Designing a minibinder against a Wickerhamomyces polyketide cyclase/dehydrase

The site on this polyketide cyclase/dehydrase from Wickerhamomyces posed a problem of shape. It presented mostly leucine, isoleucine and aromatic side chains beside a glycine-rich stretch, with few polar groups to steer a partner into place. All structures and binding effects described here were computed, and none was tested by experiment.

Target sequence: MGRLFVNTEVEINAPPSKVREILLDFKTYNDWNTLIRDPKIEKSSSNSQDPFKLIKGDVLKFFFIPLNGTGYPVVETNTEQEFSWLGVGGHRLIFSGLHFFKFKSIDDGKKTILVHGEDFTGLLVGPFKWFKGGEKEVEKGYTQLSNVIKQRAETSNL

Starting binder, 63 residues: MSKEEKKRKKFFESITPNARIAVREFRKEGMGEDEIKKNVLFMFNKPFPKEAEAKTDELLRER

Here is the predicted structure of the unmutated complex.
């Protein structure tokens, strides 16, 4: 069973609530999100289309740009401190990833450390590490998205 | 061996041991043979689709 842990950080000159608002603003993803297109709430326990109301077990529908494919990740955490989901490729034994965004408060809540990463597990993860700069390419893509979020948060925080 | 042949060989050699494990684990869990084939093909999903099907069928014939 293979495992790969990706973890990136960026400092953002905006409060954690602003950073979280951007990540939950599904209606604008197609304007800025470099990893995900056409986000939709596929199944919600509250029967709501409001991403702020997402809870563990709710099902999303995302088009993942790097994979050129649609996935149905399941929300794991949606709090003031973290937004995360579990994605599965094929079967959970084959490929799964817990994708997370953590909003760490610094400077008395005026700034954020955005922790953006993924904990990949499964039988395909071992081979994945050895092909086409898999780990480096994932880190590059996650850092790219975090920098876009930083720019949007800092611009709208003025 | 050509560059293309080396790439093909490395691709299958890197995945096949774990695909064999997947077949065994899916059978233990009672998954039907057609569903097992679909999941294992997912593991070989690129870039050699004809060889992926042949390799998957070979693994499914193993005990």
């Amino acid at each position: 069973m293979g495992r790969l842990f990706v973890n990136t950080e960026v400092e953002i000159n905006a409060p954690p609530s602003k950073v979280r608002e951007i990540l939950l603003d599904f209606k604008t993803y197609n304007d800025w999100n470099t990893l995900i297109r056409d986000p939709k709430i596929e199944k919600s326990s509250s029967n709501s289309q409001d991403p702020f109301k997402l809870i563990k077990g709710d099902v999303l529908k995302f088009f993942f740009i790097p994979l050129n494919g649609t996935g149905y990740p399941v929300v794991e955490t949606n709090t003031e401190q973290e937004f995360s989901w579990l994605g599965v490729g094929g079967h959970r034994l084959i490929f799964s990833g817990l994708h997370f965004f953590k909003f760490k408060s610094i400077d008395d809540g005026k700034k954020t450390i955005l922790v953006h990463g993924e904990d990949f597990t499964g039988l395909l993860v071992g081979p994945f590490k050895w092909f086409k700069g898999g780990e480096k390419e994932v880190e590059k893509g996650y850092t790219q998205l975090s920098n876009v979020i930083k720019q949007r948060a800092e611009t709208s925080n003025l | 061996m050509s560059k293309e042949e080396k790439k093909r060989k490395k691709f299958f050699e890197s995945i096949t041991p774990n695909a064999r494990i997947a077949v065994r684990e899916f059978r233990k869990e009672g998954m039907g043979e057609d569903e097992i084939k679909k999941n294992v093909l997912f593991m070989f999903n690129k870039p050699f689709p004809k060889e992926a099907e042949a390799k998957t069928d070979e693994l499914l014939r193993e005990r």

The binder met the site with two helices. On the first, F11, S14 and I15 faced the target's helical residues L124, P127 and F131, while N18, I21, E25 and F26 ran along its loop residues L123, L93, I94 and H91. On the second, N39, F42 and M43 gathered around target I94. This was the first working design.

The first variant, E25A/F26V/F42Y, was predicted to bring a large loss of binding. Binder E25 had rested on target L93, F26 on H91, L93 and I94, and F42 on G89, G90 and I94. The variant had no reliable pose. Shortening two side chains and adding a hydroxyl to another may have undone the fit against this loop, though no single swap could be blamed.

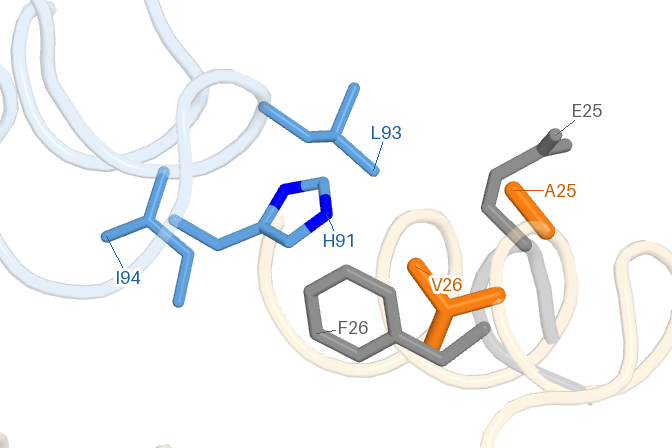
F26V and E25A are laid onto the earlier design's pose near target H91, L93 and I94, with old side chains gray, new ones orange and target residues blue. Dashes in these pictures mark polar contacts in a single prediction; only those that persist from model to model count as bonds in the text.

In terms of predicted binding, S14G was neither a gain nor a loss. The serine on the binder's first helix had lain against target F131, whereas glycine only grazed P127 and F131. The serine side chain apparently contributed little.

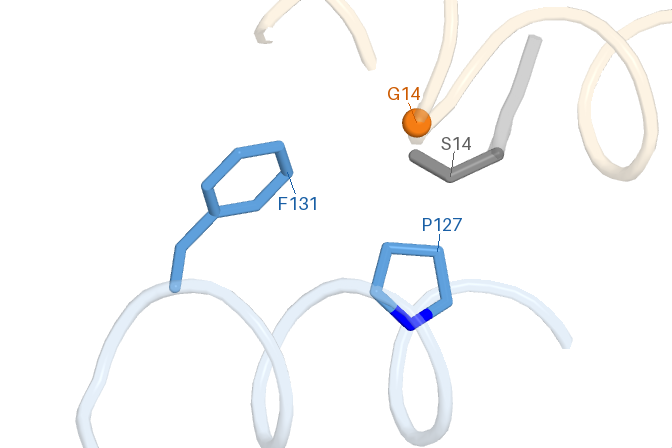
S14G is shown with target P127 and F131.

For F42Q, computed affinity was lower than that of the working design. The ring's contacts with target G89, G90 and I94 gave way to an uncertain placement. Glycines leave backbone exposed for a flat ring to lie on, and a flexible amide probably made a poor substitute.

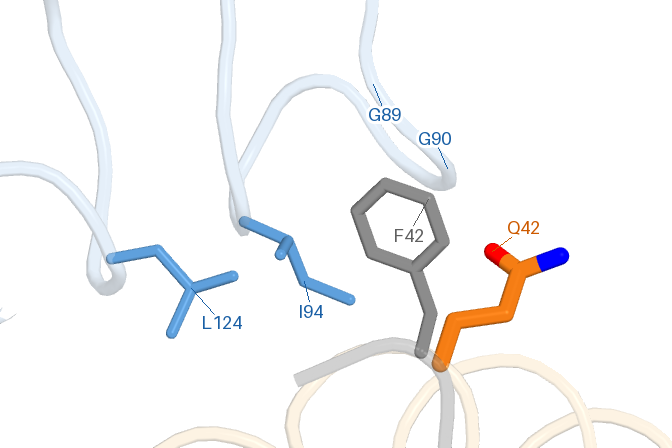
F42Q is shown with target G89, G90, I94 and L124.

S14L/E25W/F42H was detrimental to modeled binding. It put bulkier groups opposite target F131 and L93 and a smaller, more polar ring over the glycines, and no dependable pose emerged. The loss fitted a preference for phenylalanine at binder position 42, but the other swaps could also have caused it.

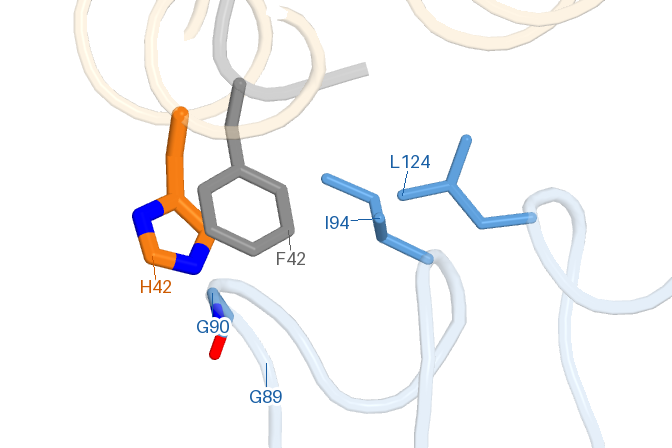
F42H is shown with target G89, G90, I94 and L124.

With I15Q included, the binder was expected to underperform the working design. Isoleucine on the first helix had nestled against target L124 and P127, while the glutamine variant could not be placed with confidence. Neither target side chain can hydrogen-bond to an amide, which likely explained the cost.

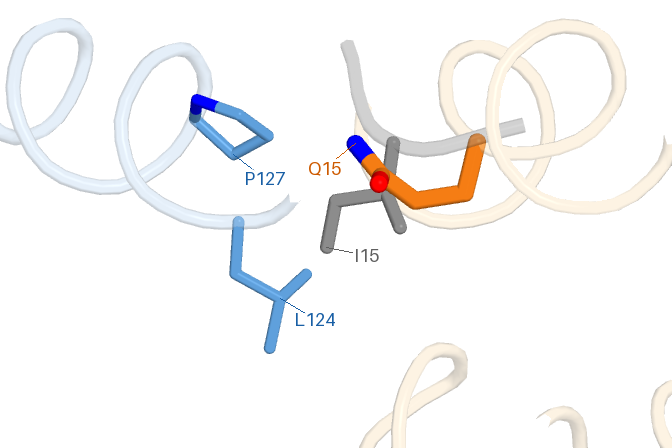
I15Q is shown with target L124 and P127.

Taking on S14E left predicted binding essentially unchanged. Glutamate kept the serine's contact with target F131 and also reached W130, to no evident benefit. Since this position accepted both glycine and a long acid, it seemed to lie at a forgiving edge of the interface.

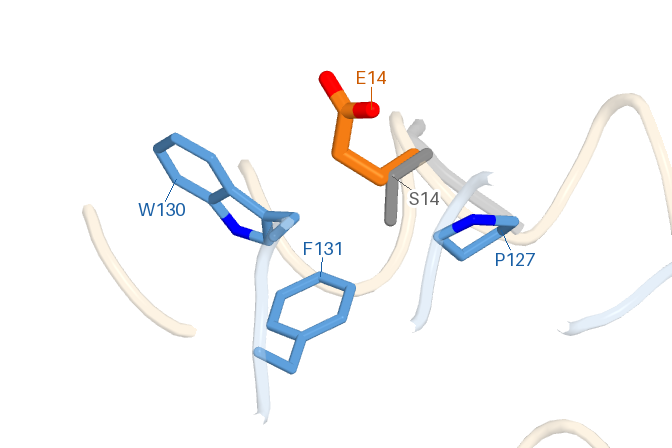
S14E is shown with target P127, W130 and F131.

M43A was a large step backward in modeled binding. From the second helix, methionine had spanned target I94, L123 and L124, and with alanine the pose became uncertain. A methyl group was presumably too short to fill the space among those branched side chains.

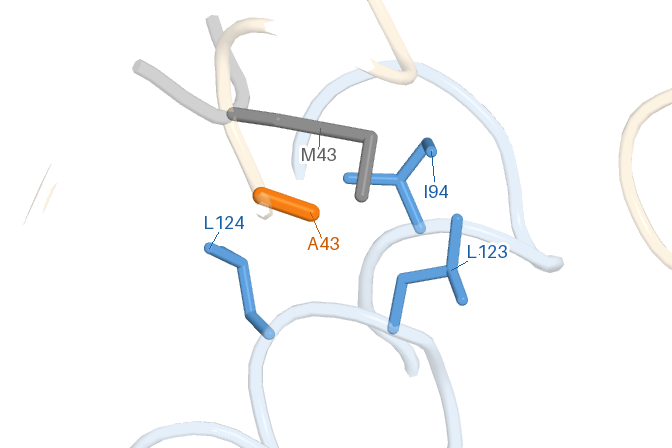
M43A is shown with target I94, L123 and L124.

For F11Q/E25G/N39S, predicted affinity was far lower. The original binder residues had touched target F131, L93 and I94, respectively, and the variant found no convincing pose. Lost packing, or a helix loosened by glycine, could have contributed, but the effects could not be separated.

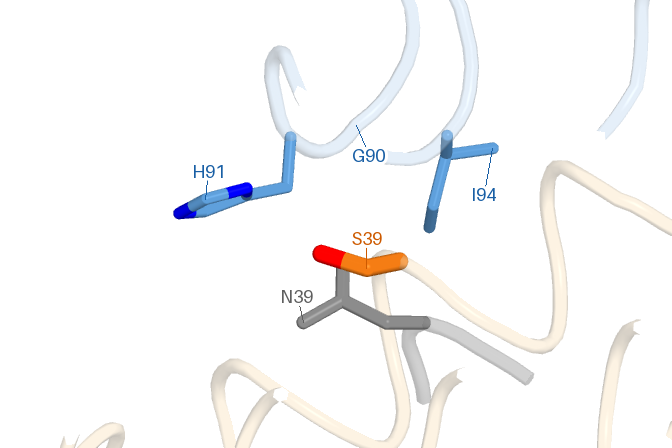
N39S is shown with target G90, H91 and I94.

N39L was beneficial to computed binding and entered the working design. Asparagine on the second helix had touched only target I94, whereas leucine also covered G90 and H91. A nonpolar side chain of similar size plausibly sat more snugly against this loop.

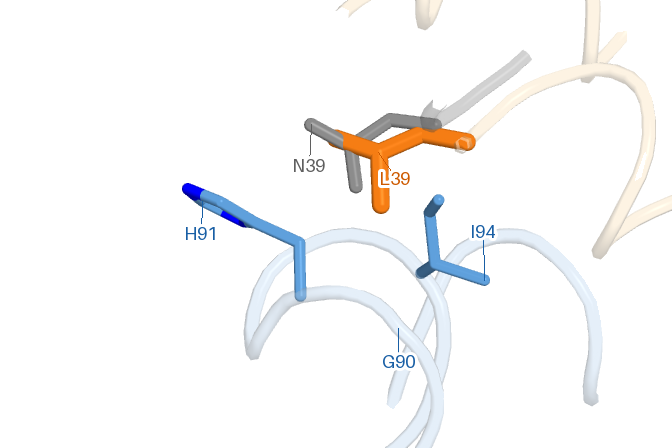
N39L is shown with target G90, H91 and I94.

With I21A, the binder was expected to fall far short of the working design. Target L123 had been the isoleucine's only partner, yet the alanine variant had no trustworthy pose. Covering that leucine appeared to require a sizable nonpolar side chain on the first helix.

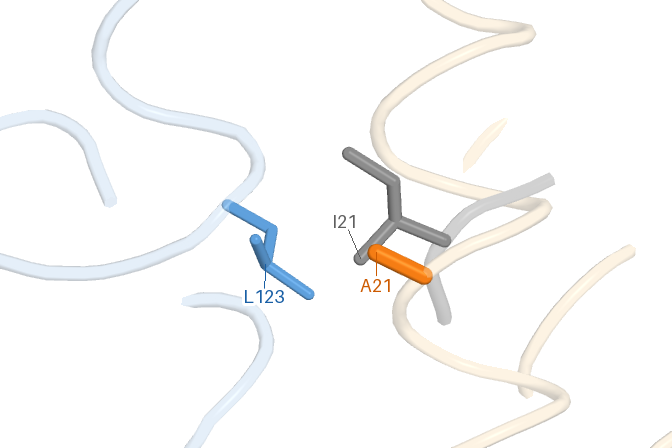
I21A is shown with target L123.

The swap L39G produced a large predicted loss of binding. It removed the side chain that had covered target G90, H91 and I94, and the binder's placement became doubtful. Glycine probably left a gap over I94 and may also have weakened the second helix.

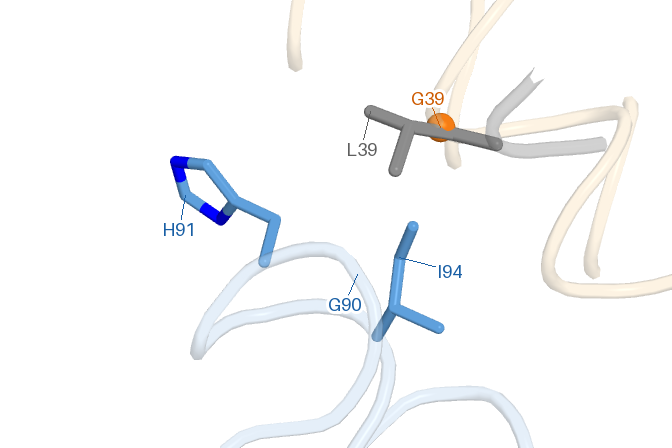
L39G is shown with target G90, H91 and I94.

In modeled binding, N18S was an improvement, and it was carried forward. Like the asparagine, serine packed against target L123 and hydrogen-bonded to its backbone, but it gave up a contact with P127. The shorter side chain may have made that bond with less crowding, although the contacts alone did not explain the gain.

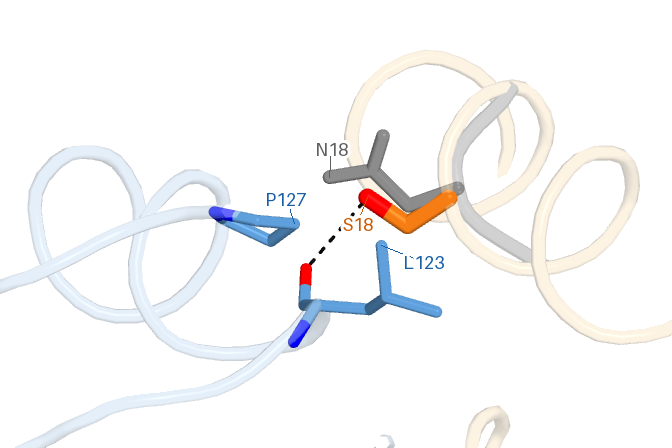
N18S is shown with target L123 and P127.

For S14A/P17A/P47N, computed affinity was far higher, and all three swaps joined the working design. Binder A14 settled onto target P127 and F131, which serine had by then only brushed. N47 formed a hydrogen bond to target K132 where proline had made no steady contact, and position 17 had no lasting target contact before or after.

Elsewhere, binder K7 and K10 came to rest on target F131, and F11 gained the contact with P127 that I15 lost. Proline lacks the backbone NH that helices rely on, so replacing it may have let the helices seat better. No swap was tested alone.

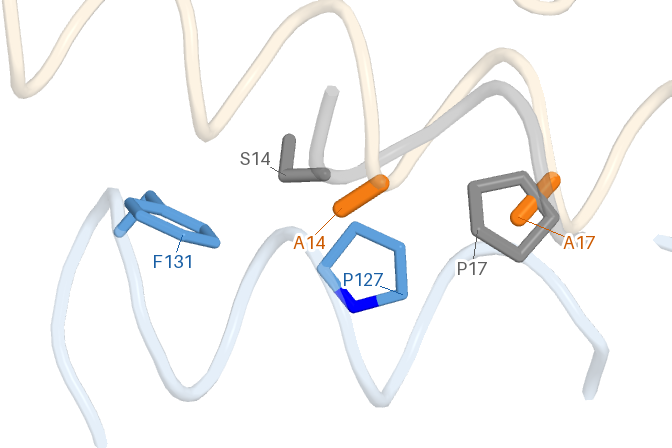
S14A and P17A are shown with target P127 and F131.

A22F was strongly detrimental to predicted binding. Alanine on the first helix had scarcely reached target L93 and L123, while phenylalanine pressed on H91, I94 and L123. However, binder E25 lost its contact with L93, and F26 its contact with I94. The ring seemed to displace its neighbors instead of filling empty space.

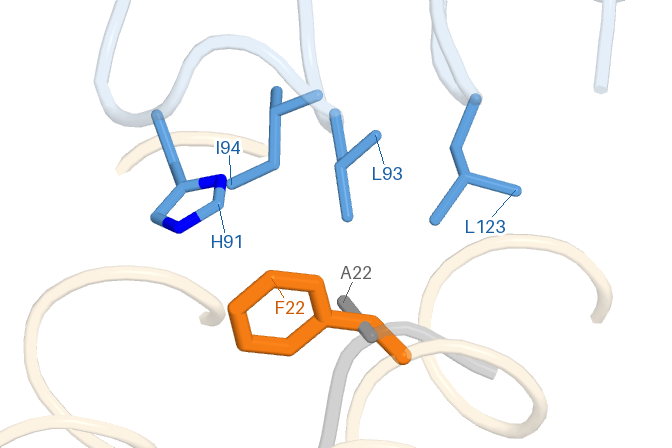
A22F is shown with target H91, L93, I94 and L123.

Carrying M43Q, the binder was expected to bind less well than the working design. Glutamine touched target I94 and L124 just as methionine had, so the difference probably lay in burying an amide between hydrocarbons. Together with the alanine result, this suggested that the position needed both length and nonpolar character.

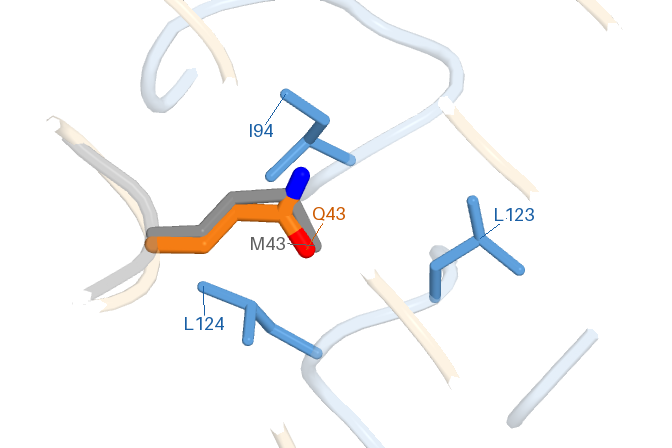
M43Q is shown with target I94, L123 and L124.

Adopting K7Y/F26Y/L39N caused a large loss of modeled binding. Binder Y7 only skimmed target F131, where lysine had packed, and Y26 kept H91 and I94 but lost L93. N39 still touched I94 and traded its other packing for a hydrogen bond to the H91 backbone, while binder M31 also reached H91. These new contacts evidently did not compensate.

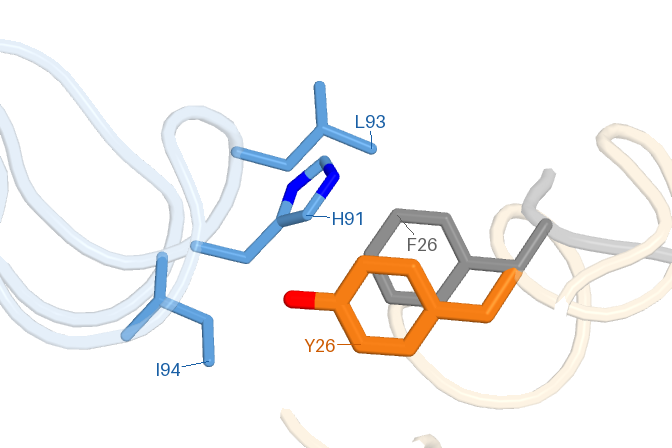
F26Y is shown with target H91, L93 and I94.

K10Q/I21L/N47P was neither ahead of nor behind the working design in predicted binding, and was not kept. Binder Q10 and L21 preserved the contacts with target F131 and L123. P47 lost the hydrogen bond to K132 and lightly touched F128, while binder I15 regained P127. Unless the swaps offset one another, that bond was dispensable and leucine could stand in for isoleucine.

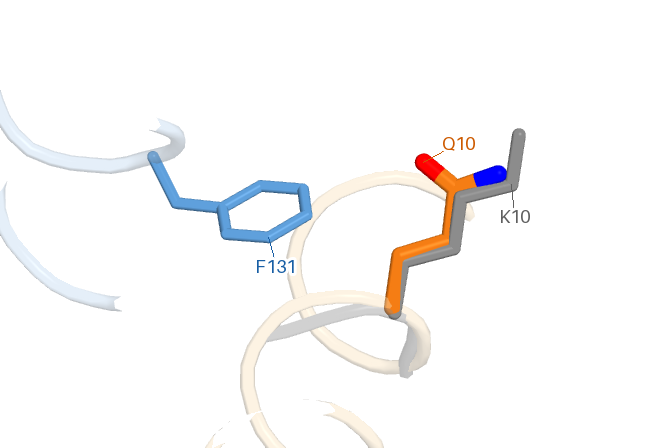
K10Q is shown with target F131.

For L39N alone, computed affinity was similar, and leucine stayed. Asparagine retained target I94 but lost G90 and H91, and binder A14 slipped off F131. Leucine's earlier advantage thus seemed to depend on the surrounding sequence. The result also pointed to K7Y, F26Y or the combination as the source of the loss with K7Y/F26Y/L39N.

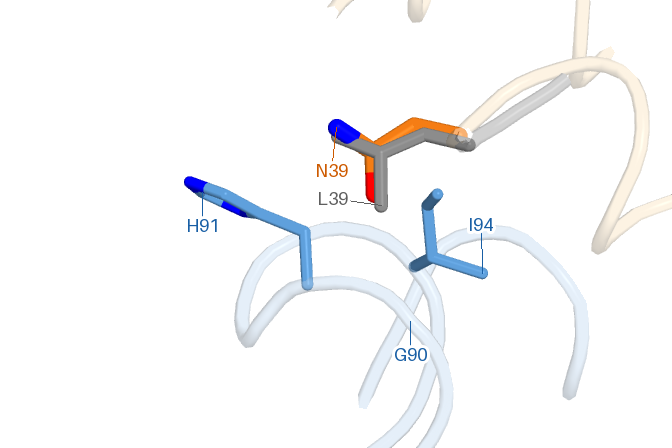
L39N is shown with target G90, H91 and I94.

K7F/F42S/K46W was detrimental to modeled binding. Binder F7 lay on target F131 as lysine had, but S42 left G89 and G90 and hardly reached I94. On the second helix, W46 exchanged lysine's hydrogen bonds to the backbone of target L67 and N68 for packing on F128. Either the missing ring or the missing bonds could have been responsible.

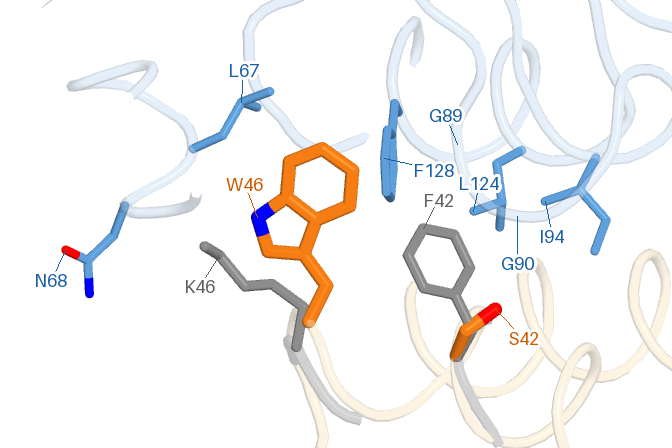
K46W and F42S are shown with target L67, N68, G89, G90, I94, L124 and F128.

The best design combined S14A/P17A/N18S/N39L/P47N. It was predicted to bind far better than the starting binder, with a confidently modeled interface.

Final binder: MSKEEKKRKKFFEAITASARIAVREFRKEGMGEDEIKKLVLFMFNKNFPKEAEAKTDELLRER

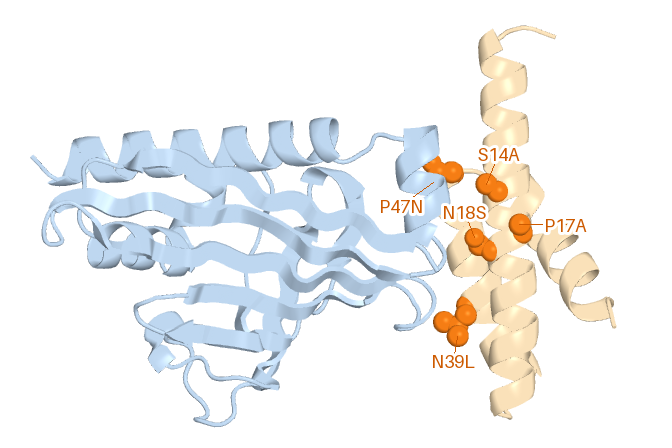
The whole final complex is shown with the target pale blue, the binder pale orange and the side chains that differ from the start as orange spheres.

The predictions favored a binder that covered target I94, L123 and L124 with well-fitted nonpolar side chains. That meant isoleucine at binder position 15, isoleucine or probably leucine at 21, phenylalanine at 42 and methionine at 43. Position 39 needed a side chain able to reach I94, with leucine at least as good as asparagine. Position 22 did better small, and serine was preferred at 18 for the hydrogen bond to the target's L123 backbone.

Binder F11 on the target's P127 to K132 stretch, E25 and F26 on L93, and K46 at the L67 and N68 backbone looked worth preserving, though they were changed only in combination. The same caveat applied to the favorable trio of A14, A17 and N47. The predictions argued against amides at 15, 42 or 43, against cutting back 21, 39 or 43 to alanine or glycine, and against bulk at 22 that gained contacts at its neighbors' expense.